# Shaping a nanobody against an NTF2 family protein

The target is a nuclear transport factor 2 (NTF2) family protein from Planctomycetota, or possibly one domain of it. Its binding site brings together helices, strands and loops, with a cluster of aromatic side chains and several charged residues.

Target sequence: MPLTPAQSQAFADRWYAAWNSHSIDAIMACYDERIEHSSPFIKRYNNSDDLALRGKPAVRDYFARALERNPTLRFDPMFVTTGLESVILVYRRMSGDLAAEIFFLSPEGLIARSVSHYG

The binder is a 119-residue nanobody that starts as: QVQLVESGGGLVQAGGSLRLSCAASGSDIEKAVMGWYRQAPGKQRELVAAINAGGRTYYADSVKGRFTISRDNAKNTVYLQMNSLKPGDTAVYYCNLNRDPFDPESNYWGQGTQVTVSS

Modelled complex:
């Protein structure tokens, strides 16, 4: 079934609340067990040619370390756009820098694939 | 190459004050998350205070109201003012610079400065 803008906004609100609470459990609740996550930093994080982190344990570790590195981390929402079964979030980080997320959602509404973008 | 040099540690009586400094080179602190961590013998390193590029601060509960983190971007230096010191504050204090919490290669540590609080 196609996503509606209301569903995309509800998903975005949950995702932002999870990150802005710094709760790794709340964050990972947004993600499917077989999540594939990529970003400009993943090759460096993996120290390999692999361009994605795969599975909840690997992605959880990555996000938890990010929260540890920045205990002041906060995302300020800007835009939400709706695809057929995907959403794009655009937000500002506390530094003023833009970031964007492309989320491909499972039928259960969980993130099955994510691609982070940084400005 | 990024270098962080802590100074200002020493021996102080309980109730006293110290001001730690961390001079950074090779990276501008203006765009970074700067943090102070401490590690007592046999204990895990713990976050004490942090300040992000936007000026938002974080303090561990054990130091709130007693410690103040600040920065001087022109001198590329971050400070930790430590008041009302207690014997439990005894530790090696480490400066940390992180340019992006999602980039593990942008996380740097100083060598540490000893703070000893006598009763």
């Amino acid at each position: 079934m196609p996503l509606t803008p209301a569903q995309s906004q509800a998903f975005a609100d949950r995702w932002y609340a999870a990150w802005n609470s710094h709760s790794i459990d709340a964050i990972m609740a947004c993600y499917d067990e077989r999540i594939e996550h990529s970003s400009p930093f993943i090759k460096r994080y993996n120290n390999s040619d692999d361009l994605a982190l795969r599975g909840k344990p690997a992605v959880r570790d990555y996000f938890a370390r990010a929260l540890e590195r920045n205990p002041t981390l906060r995302f300020d929402p800007m835009f939400v756009t709706t695809g057929l079964e995907s959403v794009i979030l655009v937000y500002r980080r506390m530094s003023g820098d833009l970031a964007a997320e492309i989320f491909f959602l499972s039928p259960e509404g969980l993130i099955a694939r994510s691609v982070s973008h940084y400005g | 190459q990024v270098q962080l040099v802590e100074s200002g540690g020493g021996l102080v009586q309980a109730g006293g004050s110290l001001r730690l400094s961390c001079a950074a080179s090779g990276s501008d602190i203006e765009k970074a998350v700067m943090g102070w961590y401490r590690q007592a013998p046999g204990k895990q390193r713990e976050l004490v205070a942090a300040i992000n590029a936007g000026g938002r601060t974080y303090y561990a509960d054990s130091v709130k109201g007693r410690f103040t983190i600040s920065r001087d971007n022109a001198k590329n230096t971050v400070y930790l003012q430590m008041n009302s010191l207690k014997p439990g504050d005894t530790a090696v204090y480490y400066c940390n610079l992180n340019r992006d919490p999602f980039d593990p290669e942008s996380n740097y540590w100083g060598q540490g400065t000893q703070v000893t609080v006598s009763s």

Residues are numbered sequentially along each chain, without an antibody numbering scheme. All structures and binding effects here are computed predictions, and none has been measured.

In the starting model, the nanobody's third binding loop, CDR3, reaches the target's aromatic cluster of Trp19, Phe41, Tyr62, Phe63 and Phe75, along with Arg69 and Arg93. CDR2 lies against the target loop carrying Pro71 and Thr72. Each variant is built on and compared with the best design so far, called the template.

## CDR1 and the target's Asp97

Per the model, Lys31Arg moves binding downward from the starting template. The binder's Lys31 has no lasting contact with the target, whereas arginine forms a salt bridge to the target's Asp97. That looks helpful, so the contacts do not explain the decline. Lysine stays.

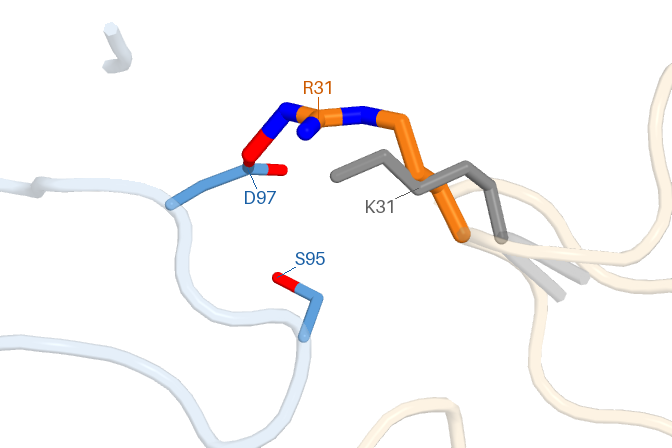
Lys31Arg beside the target's Ser95 and Asp97, with the old side chain in gray, the new one in orange and target residues in blue. Here and below, any dashes link polar atoms that lie close in one sampled model; the text counts only contacts that most of the models share.

## CDR3 and the aromatic cluster

Asp103Leu is flagged with a large drop in predicted affinity. The binder's Asp103 rests against the target's Phe41, a seemingly good partner for leucine, yet the variant cannot be placed reliably on the target. Aspartate's charge or its influence on loop shape may matter, and it is retained.

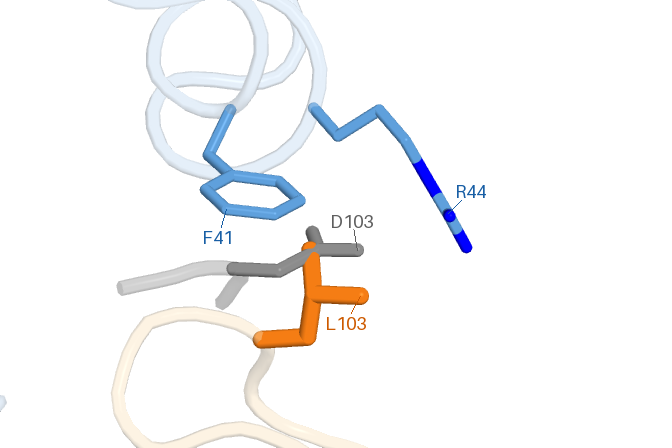
Asp103Leu with the target's Phe41 and Arg44.

The predicted consequence of Arg56Thr/Phe102Tyr/Glu105Asp is greatly weakened binding. In the template, binder Arg56 touches target Thr72, and binder Glu105 has no regular partner. Binder Phe102 nestles among the target's aromatic cluster, Ala66 and Leu73, and makes a backbone hydrogen bond to Tyr62. A tyrosine hydroxyl could be costly in such oily surroundings, but with three swaps and no dependable structure, the cause remains open. The template is unchanged.

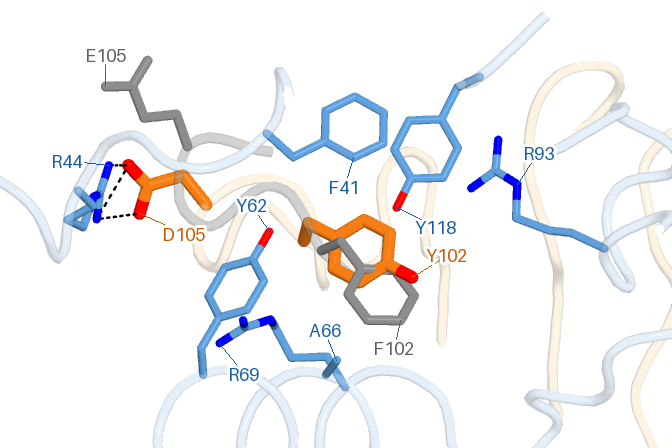
Phe102Tyr and Glu105Asp among target residues including Phe41, Arg44, Tyr62 and Arg69.

Under Tyr58Ile/Phe102Met/Ser106Asp, interaction with the target is expected to be strongly disfavoured. Beforehand, binder Tyr58 leans on target Pro71, while binder Ser106 makes no consistent contact. Methionine keeps position 102 hydrophobic but replaces a flat ring with a flexible chain, which may fit the cluster less well. No trustworthy binding arrangement emerges to check this, and the swaps are dropped.

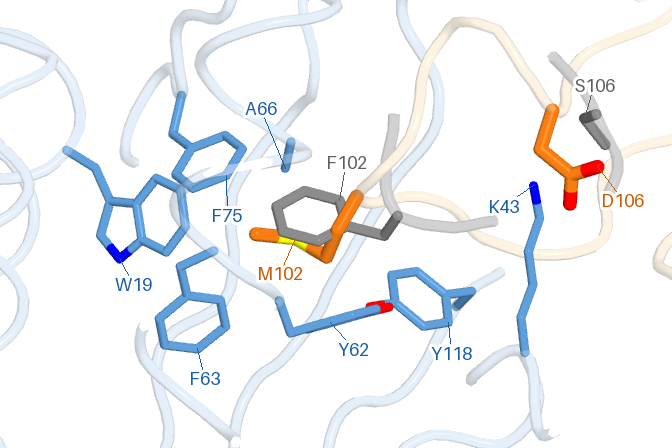
Phe102Met and Ser106Asp with target residues including Trp19, Lys43, Tyr62 and Phe75.

Gly54Tyr/Tyr58Arg/Phe102Tyr, compared with the template, is predicted to reduce affinity sharply. It adds bulk where binder Gly54 grazes target Met94, a charge beside target Pro71, and again a hydroxyl on the binder's ring at 102. The model finds no convincing placement, and the variant is discarded. Both variants with Tyr102 fare badly, although neither isolates it.

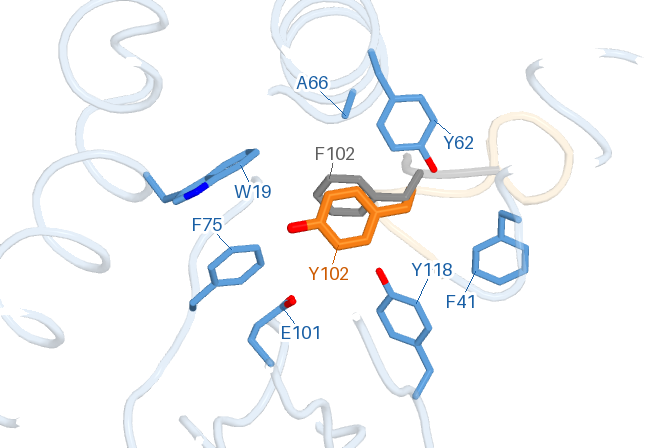
Phe102Tyr with target residues including Trp19, Phe41, Tyr62 and Phe75.

## The Pro71 loop and the neighbouring aromatics

After Arg56Glu, modelled binding moves neither clearly up nor down. The binder's Arg56 lies against target Thr72, close to the like charge of target Arg74. Glutamate removes that repulsion but only brushes the target's Thr72 and Met94. Better electrostatics and poorer packing may cancel, and the template keeps arginine.

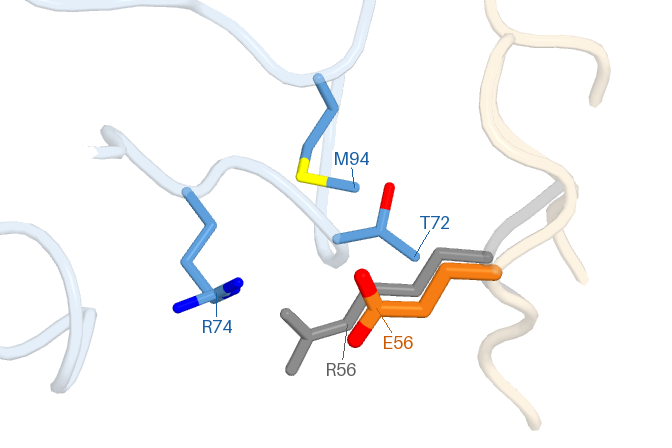
Arg56Glu near the target's Thr72, Arg74 and Met94.

Phe102Leu registers a fall in predicted affinity. Leucine keeps the backbone hydrogen bond and still meets the target's Tyr62, Phe63 and Ala66, but no longer reaches Trp19, Phe41, Leu73 or Phe75. CDR2 also loses packing on target Pro71 and a hydrogen bond to Thr72. This single swap suggests that hydrophobicity alone is insufficient and that the ring's size and shape matter. Phenylalanine stays.

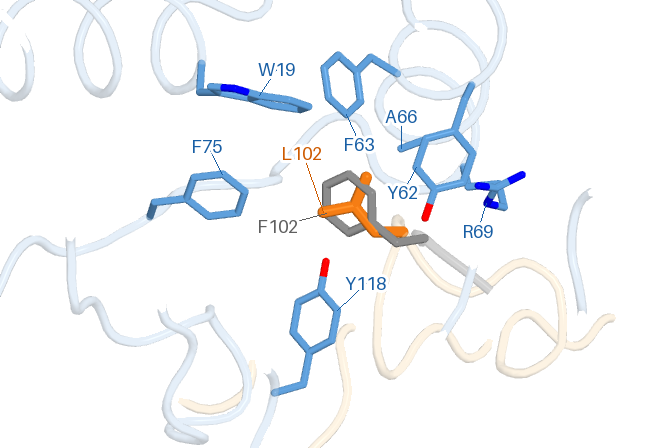
Phe102Leu with target residues including Trp19, Tyr62, Phe63 and Ala66.

With Tyr58Val, the interaction is predicted to be strongly favoured. Tyrosine at this CDR2 position contacts the target's Pro71, while valine sits against both Pro71 and Thr72. A compact, branched side chain may fit this loop more closely. The gain comes even though binder Asn52 loses its hydrogen bond to target Thr72 and binder Ala53 eases off target Ser95. This variant becomes the template.

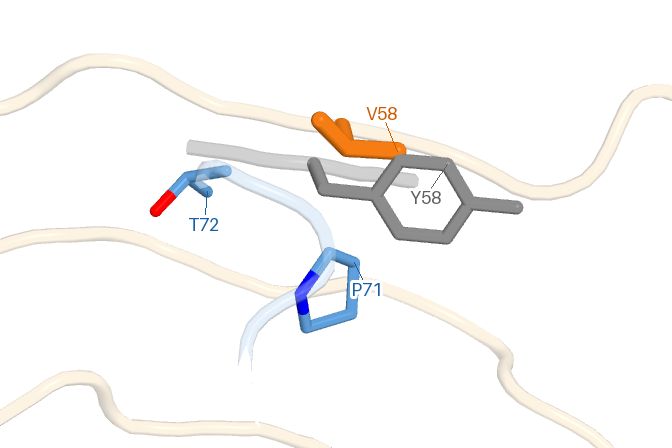
Tyr58Val against the target's Pro71 and Thr72.

## Around the target's Arg69 and Arg93

Against the new template, Glu30Ser/Asp100Asn/Asn107Glu is predicted to reduce affinity. Binder position 30 has no steady partner before or after, and position 107 touches target Arg69 either way. Binder Asn100 stays on target Phe41 but gives up aspartate's salt bridge to Arg93. Binder Lys31 gains a bridge to target Asp97, but the binder's Pro101 and Phe102 lose some hydrophobic packing, which may account for the decline. The combination is not kept.

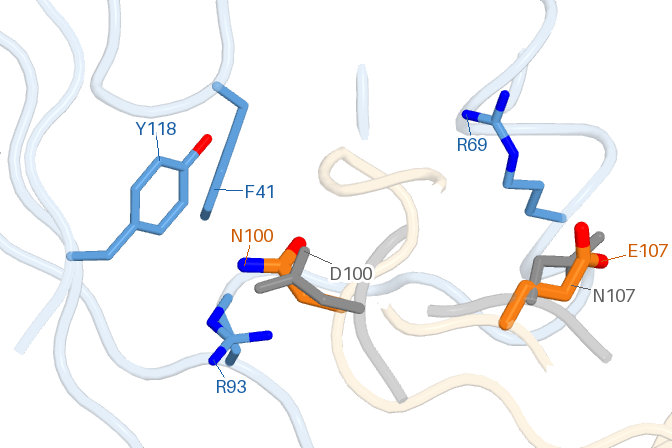
Asp100Asn and Asn107Glu with the target's Phe41, Arg69, Arg93 and Tyr118.

Per the model, Asp100Asn alone leaves binding about level. The salt bridge to target Arg93 again disappears, and binder Asn98 leaves target Arg69. In possible compensation, binder Lys31 pairs with target Asp97 and binder Asn52 reaches target Met94. The Arg93 bridge thus looks dispensable, and the preceding decline probably involves the other swaps or their combination. The template stands.

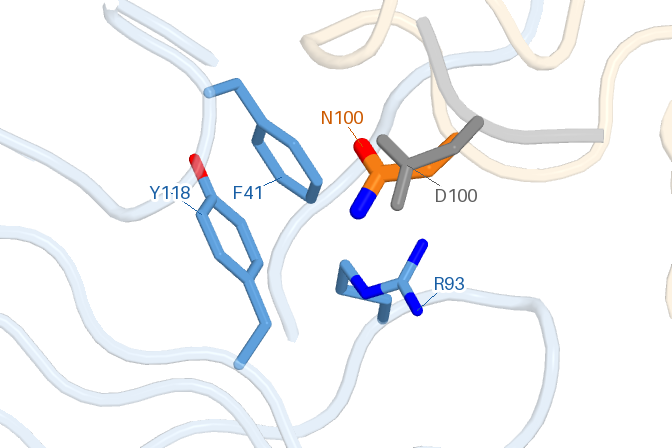
Asp100Asn beside the target's Phe41, Arg93 and Tyr118.

The computed consequence of Asn52Asp/Asn98Val/Arg99Tyr is strengthened binding. Direct contacts change little: binder position 52 still meets target Thr72, position 98 still meets target Arg69, and position 99 still lacks a stable partner. Elsewhere, binder Lys31 bridges to target Asp97, and binder Phe102 loses touch with target Tyr118. These contacts do not single out a responsible swap, and all three enter the template.

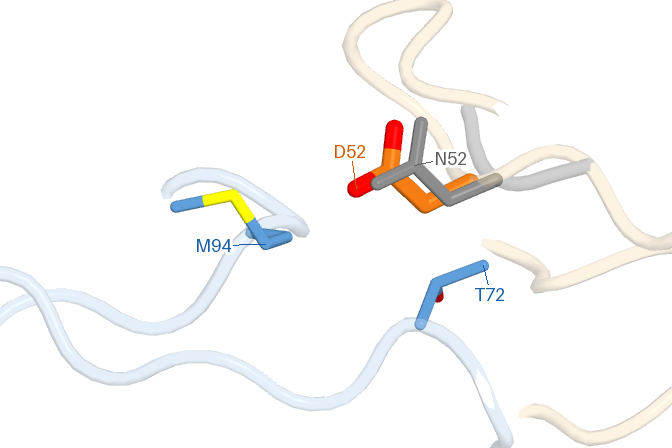
Asn52Asp with the target's Thr72 and Met94.

## The CDR3 tip and its supporting loops

Under Ile51Asp/Pro101Glu/Phe102His, the modelled interaction is heavily disfavoured. Binder position 51 only skims target Thr72 in either form. Binder Glu101 keeps proline's contacts and adds a hydrogen bond to target Asn70 and a salt bridge to Arg93. The binder's more polar His102, however, loses most of the aromatic cluster, packing only against target Phe41 and Tyr118. The new polar links apparently cannot offset that loss or the other changes, so the variant is set aside.

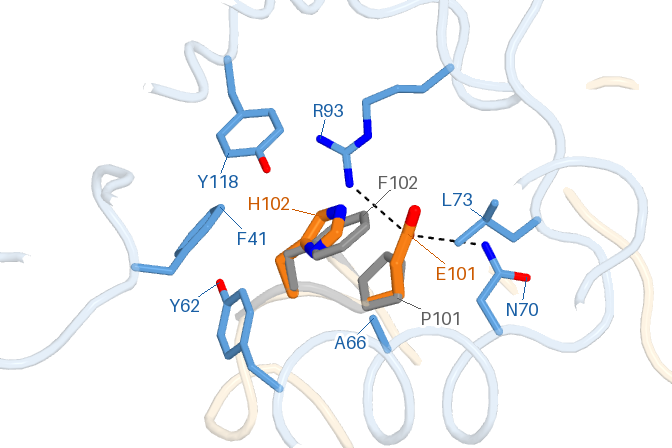
Phe102His and Pro101Glu with target residues including Phe41, Asn70, Arg93 and Tyr118.

Asp52Leu/Val98Asp/Asp103Tyr is predicted to cut affinity far below the template's. Before the swaps, binder Asp52 touches target Thr72, binder Val98 touches target Arg69, and binder Asp103 both contacts target Phe41 and forms a salt bridge with Arg44. The variant yields no reliable complex and is dropped. Its fate echoes Asp103Leu, although the other swaps could contribute.

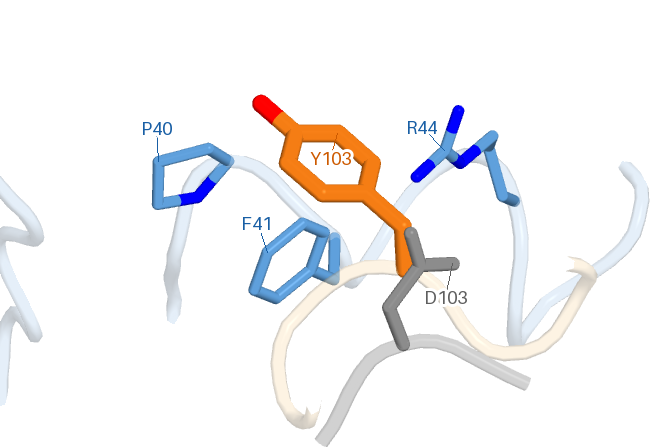
Asp103Tyr, laid onto the earlier design's pose, with the target's Pro40, Phe41 and Arg44.

After Val58Trp/Asp100Ser/Pro101Tyr, computed binding moves steeply downward. Binder Trp58 retains target Pro71 but loses Thr72, and binder Ser100 trades Phe41 packing and the Arg93 salt bridge on the target for a hydrogen bond to Arg93. Binder Tyr101 reaches target Phe75 and Arg93 but lacks proline's contact with Ala66 and backbone hydrogen bond to Arg69. Renewed bulk at 58 and the loss of proline's rigidity are both plausible costs. None of these swaps is kept.

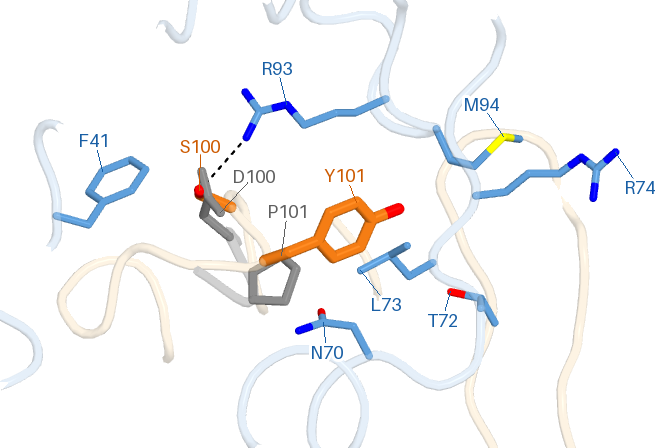
Pro101Tyr and Asp100Ser with target residues including Phe41, Asn70, Leu73 and Arg93.

Lys31Leu/Ile51Ser/Phe102Trp comes back with lower predicted affinity. Binder Leu31 cannot bridge to target Asp97, while position 51 remains marginal to the interface. Binder Trp102 keeps much of the target's aromatic cluster and adds Tyr118, but loses Leu73, Phe75 and the backbone hydrogen bond to Tyr62. Binder Glu105 also loses a salt bridge to target Arg44. The larger ring may shift CDR3, though its effect is not isolated. The template holds.

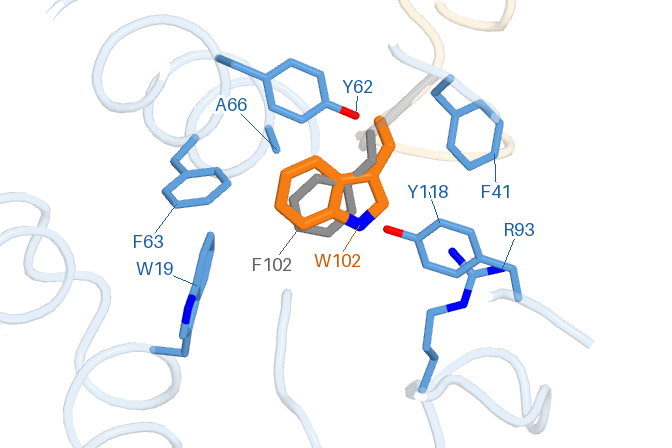
Phe102Trp among target residues including Trp19, Phe41, Tyr62, Phe63 and Tyr118.

The expected consequence of Met34Leu/Asp100Asn/Asn107Glu is stronger binding. Binder position 34 has no persistent target contact with either side chain. Binder Glu107 adds a salt bridge to the existing contact with target Arg69. Binder Asn100 gives up its predecessor's bridge but lies against target Phe41 and Arg93, and the backbone of binder Tyr99 now hydrogen-bonds to that arginine. Binder Lys31 also settles against target Ser95 and Asp97.

All three swaps join the template. The same pair at 100 and 107 fared worse alongside Glu30Ser on an earlier template, so its value may depend on the surrounding sequence.

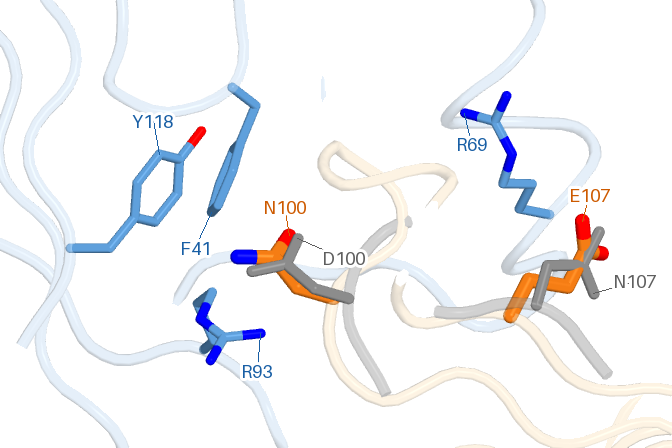
Asp100Asn and Asn107Glu alongside the target's Phe41, Arg69, Arg93 and Tyr118.

With Phe102Val, the interaction is predicted to be disfavoured. Valine preserves the backbone hydrogen bond and touches the target's Phe41, Tyr62 and Tyr118, but loses Trp19, Phe63, Ala66, Leu73 and Phe75. Like leucine, it seems too small to span the cluster, and phenylalanine remains.

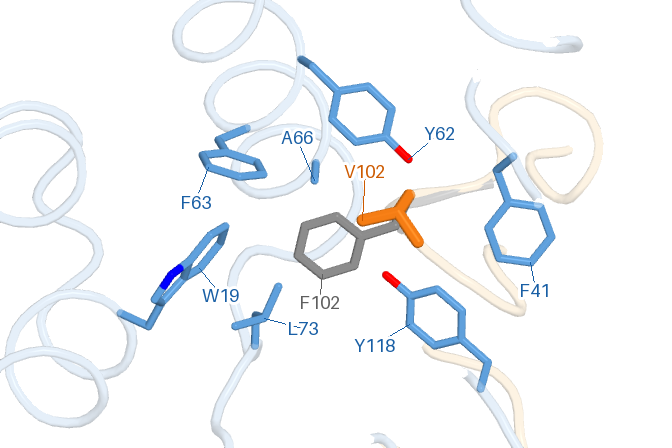
Phe102Val with target residues including Trp19, Phe41, Tyr62 and Tyr118.

## CDR2 between the target's Pro71 and Met94

Ala50Leu/Asp52Ser/Ala53Asn, compared with the template, is predicted to reduce affinity greatly. Binder positions 50 and 52 still meet target Pro71 and Thr72, respectively. Binder Ser52 loses target Met94, while binder Asn53 turns a glancing contact into a hydrogen bond with that residue's backbone. Meanwhile, the binder's Leu47 and Val58 come away from target Pro71, and binder Arg56 loses its hydrogen bond to the target's Thr72 backbone. Added bulk may prop this face away from the loop, and the swaps are not adopted.

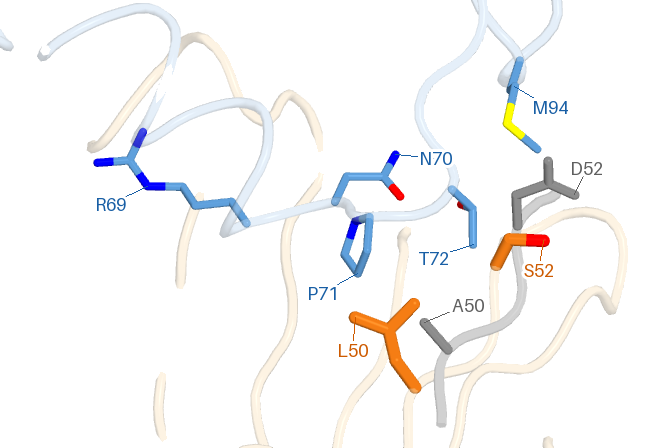
Ala50Leu and Asp52Ser with target residues including Asn70, Pro71, Thr72 and Met94.

## The whole interface

The best design carries Met34Leu/Asn52Asp/Tyr58Val/Asn98Val/Arg99Tyr/Asp100Asn/Asn107Glu. It is predicted to bind far better than the starting nanobody, and its interface is modelled with confidence.

Its sequence is: QVQLVESGGGLVQAGGSLRLSCAASGSDIEKAVLGWYRQAPGKQRELVAAIDAGGRTVYADSVKGRFTISRDNAKNTVYLQMNSLKPGDTAVYYCNLVYNPFDPESEYWGQGTQVTVSS

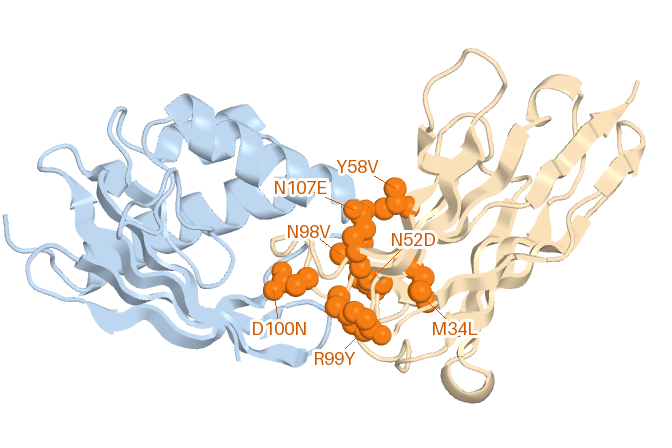
The whole final complex, with the target in pale blue, the binder in pale orange and side chains that differ from the start as orange spheres.

The predictions favour a binder that places Phe102 in the target's aromatic cluster, flanked by Pro101 and Asp103. Every variant replacing one of these fares worse, with single swaps supporting that conclusion at 102 and 103. Against the target's Pro71 and Thr72, they favour compact, hydrophobic Val58, the one large gain traceable to a single swap, and probably a small residue at binder position 50.

Around that core, the favoured design pairs binder Lys31 with target Asp97 and binder Glu107 with target Arg69, while neutral Asn100 suffices beside target Arg93. The binder's Leu34, Asp52, Val98, Tyr99 and Glu107 are supported only as members of combinations.

The predictions argue against smaller aliphatic side chains at binder position 102, leucine at 103 and arginine at 31. More tentatively, they disfavour polar or larger rings at 102 and extra bulk facing the target's Pro71 loop. In these models, a new salt bridge or hydrogen bond does not rescue a variant that gives up its hydrophobic fit.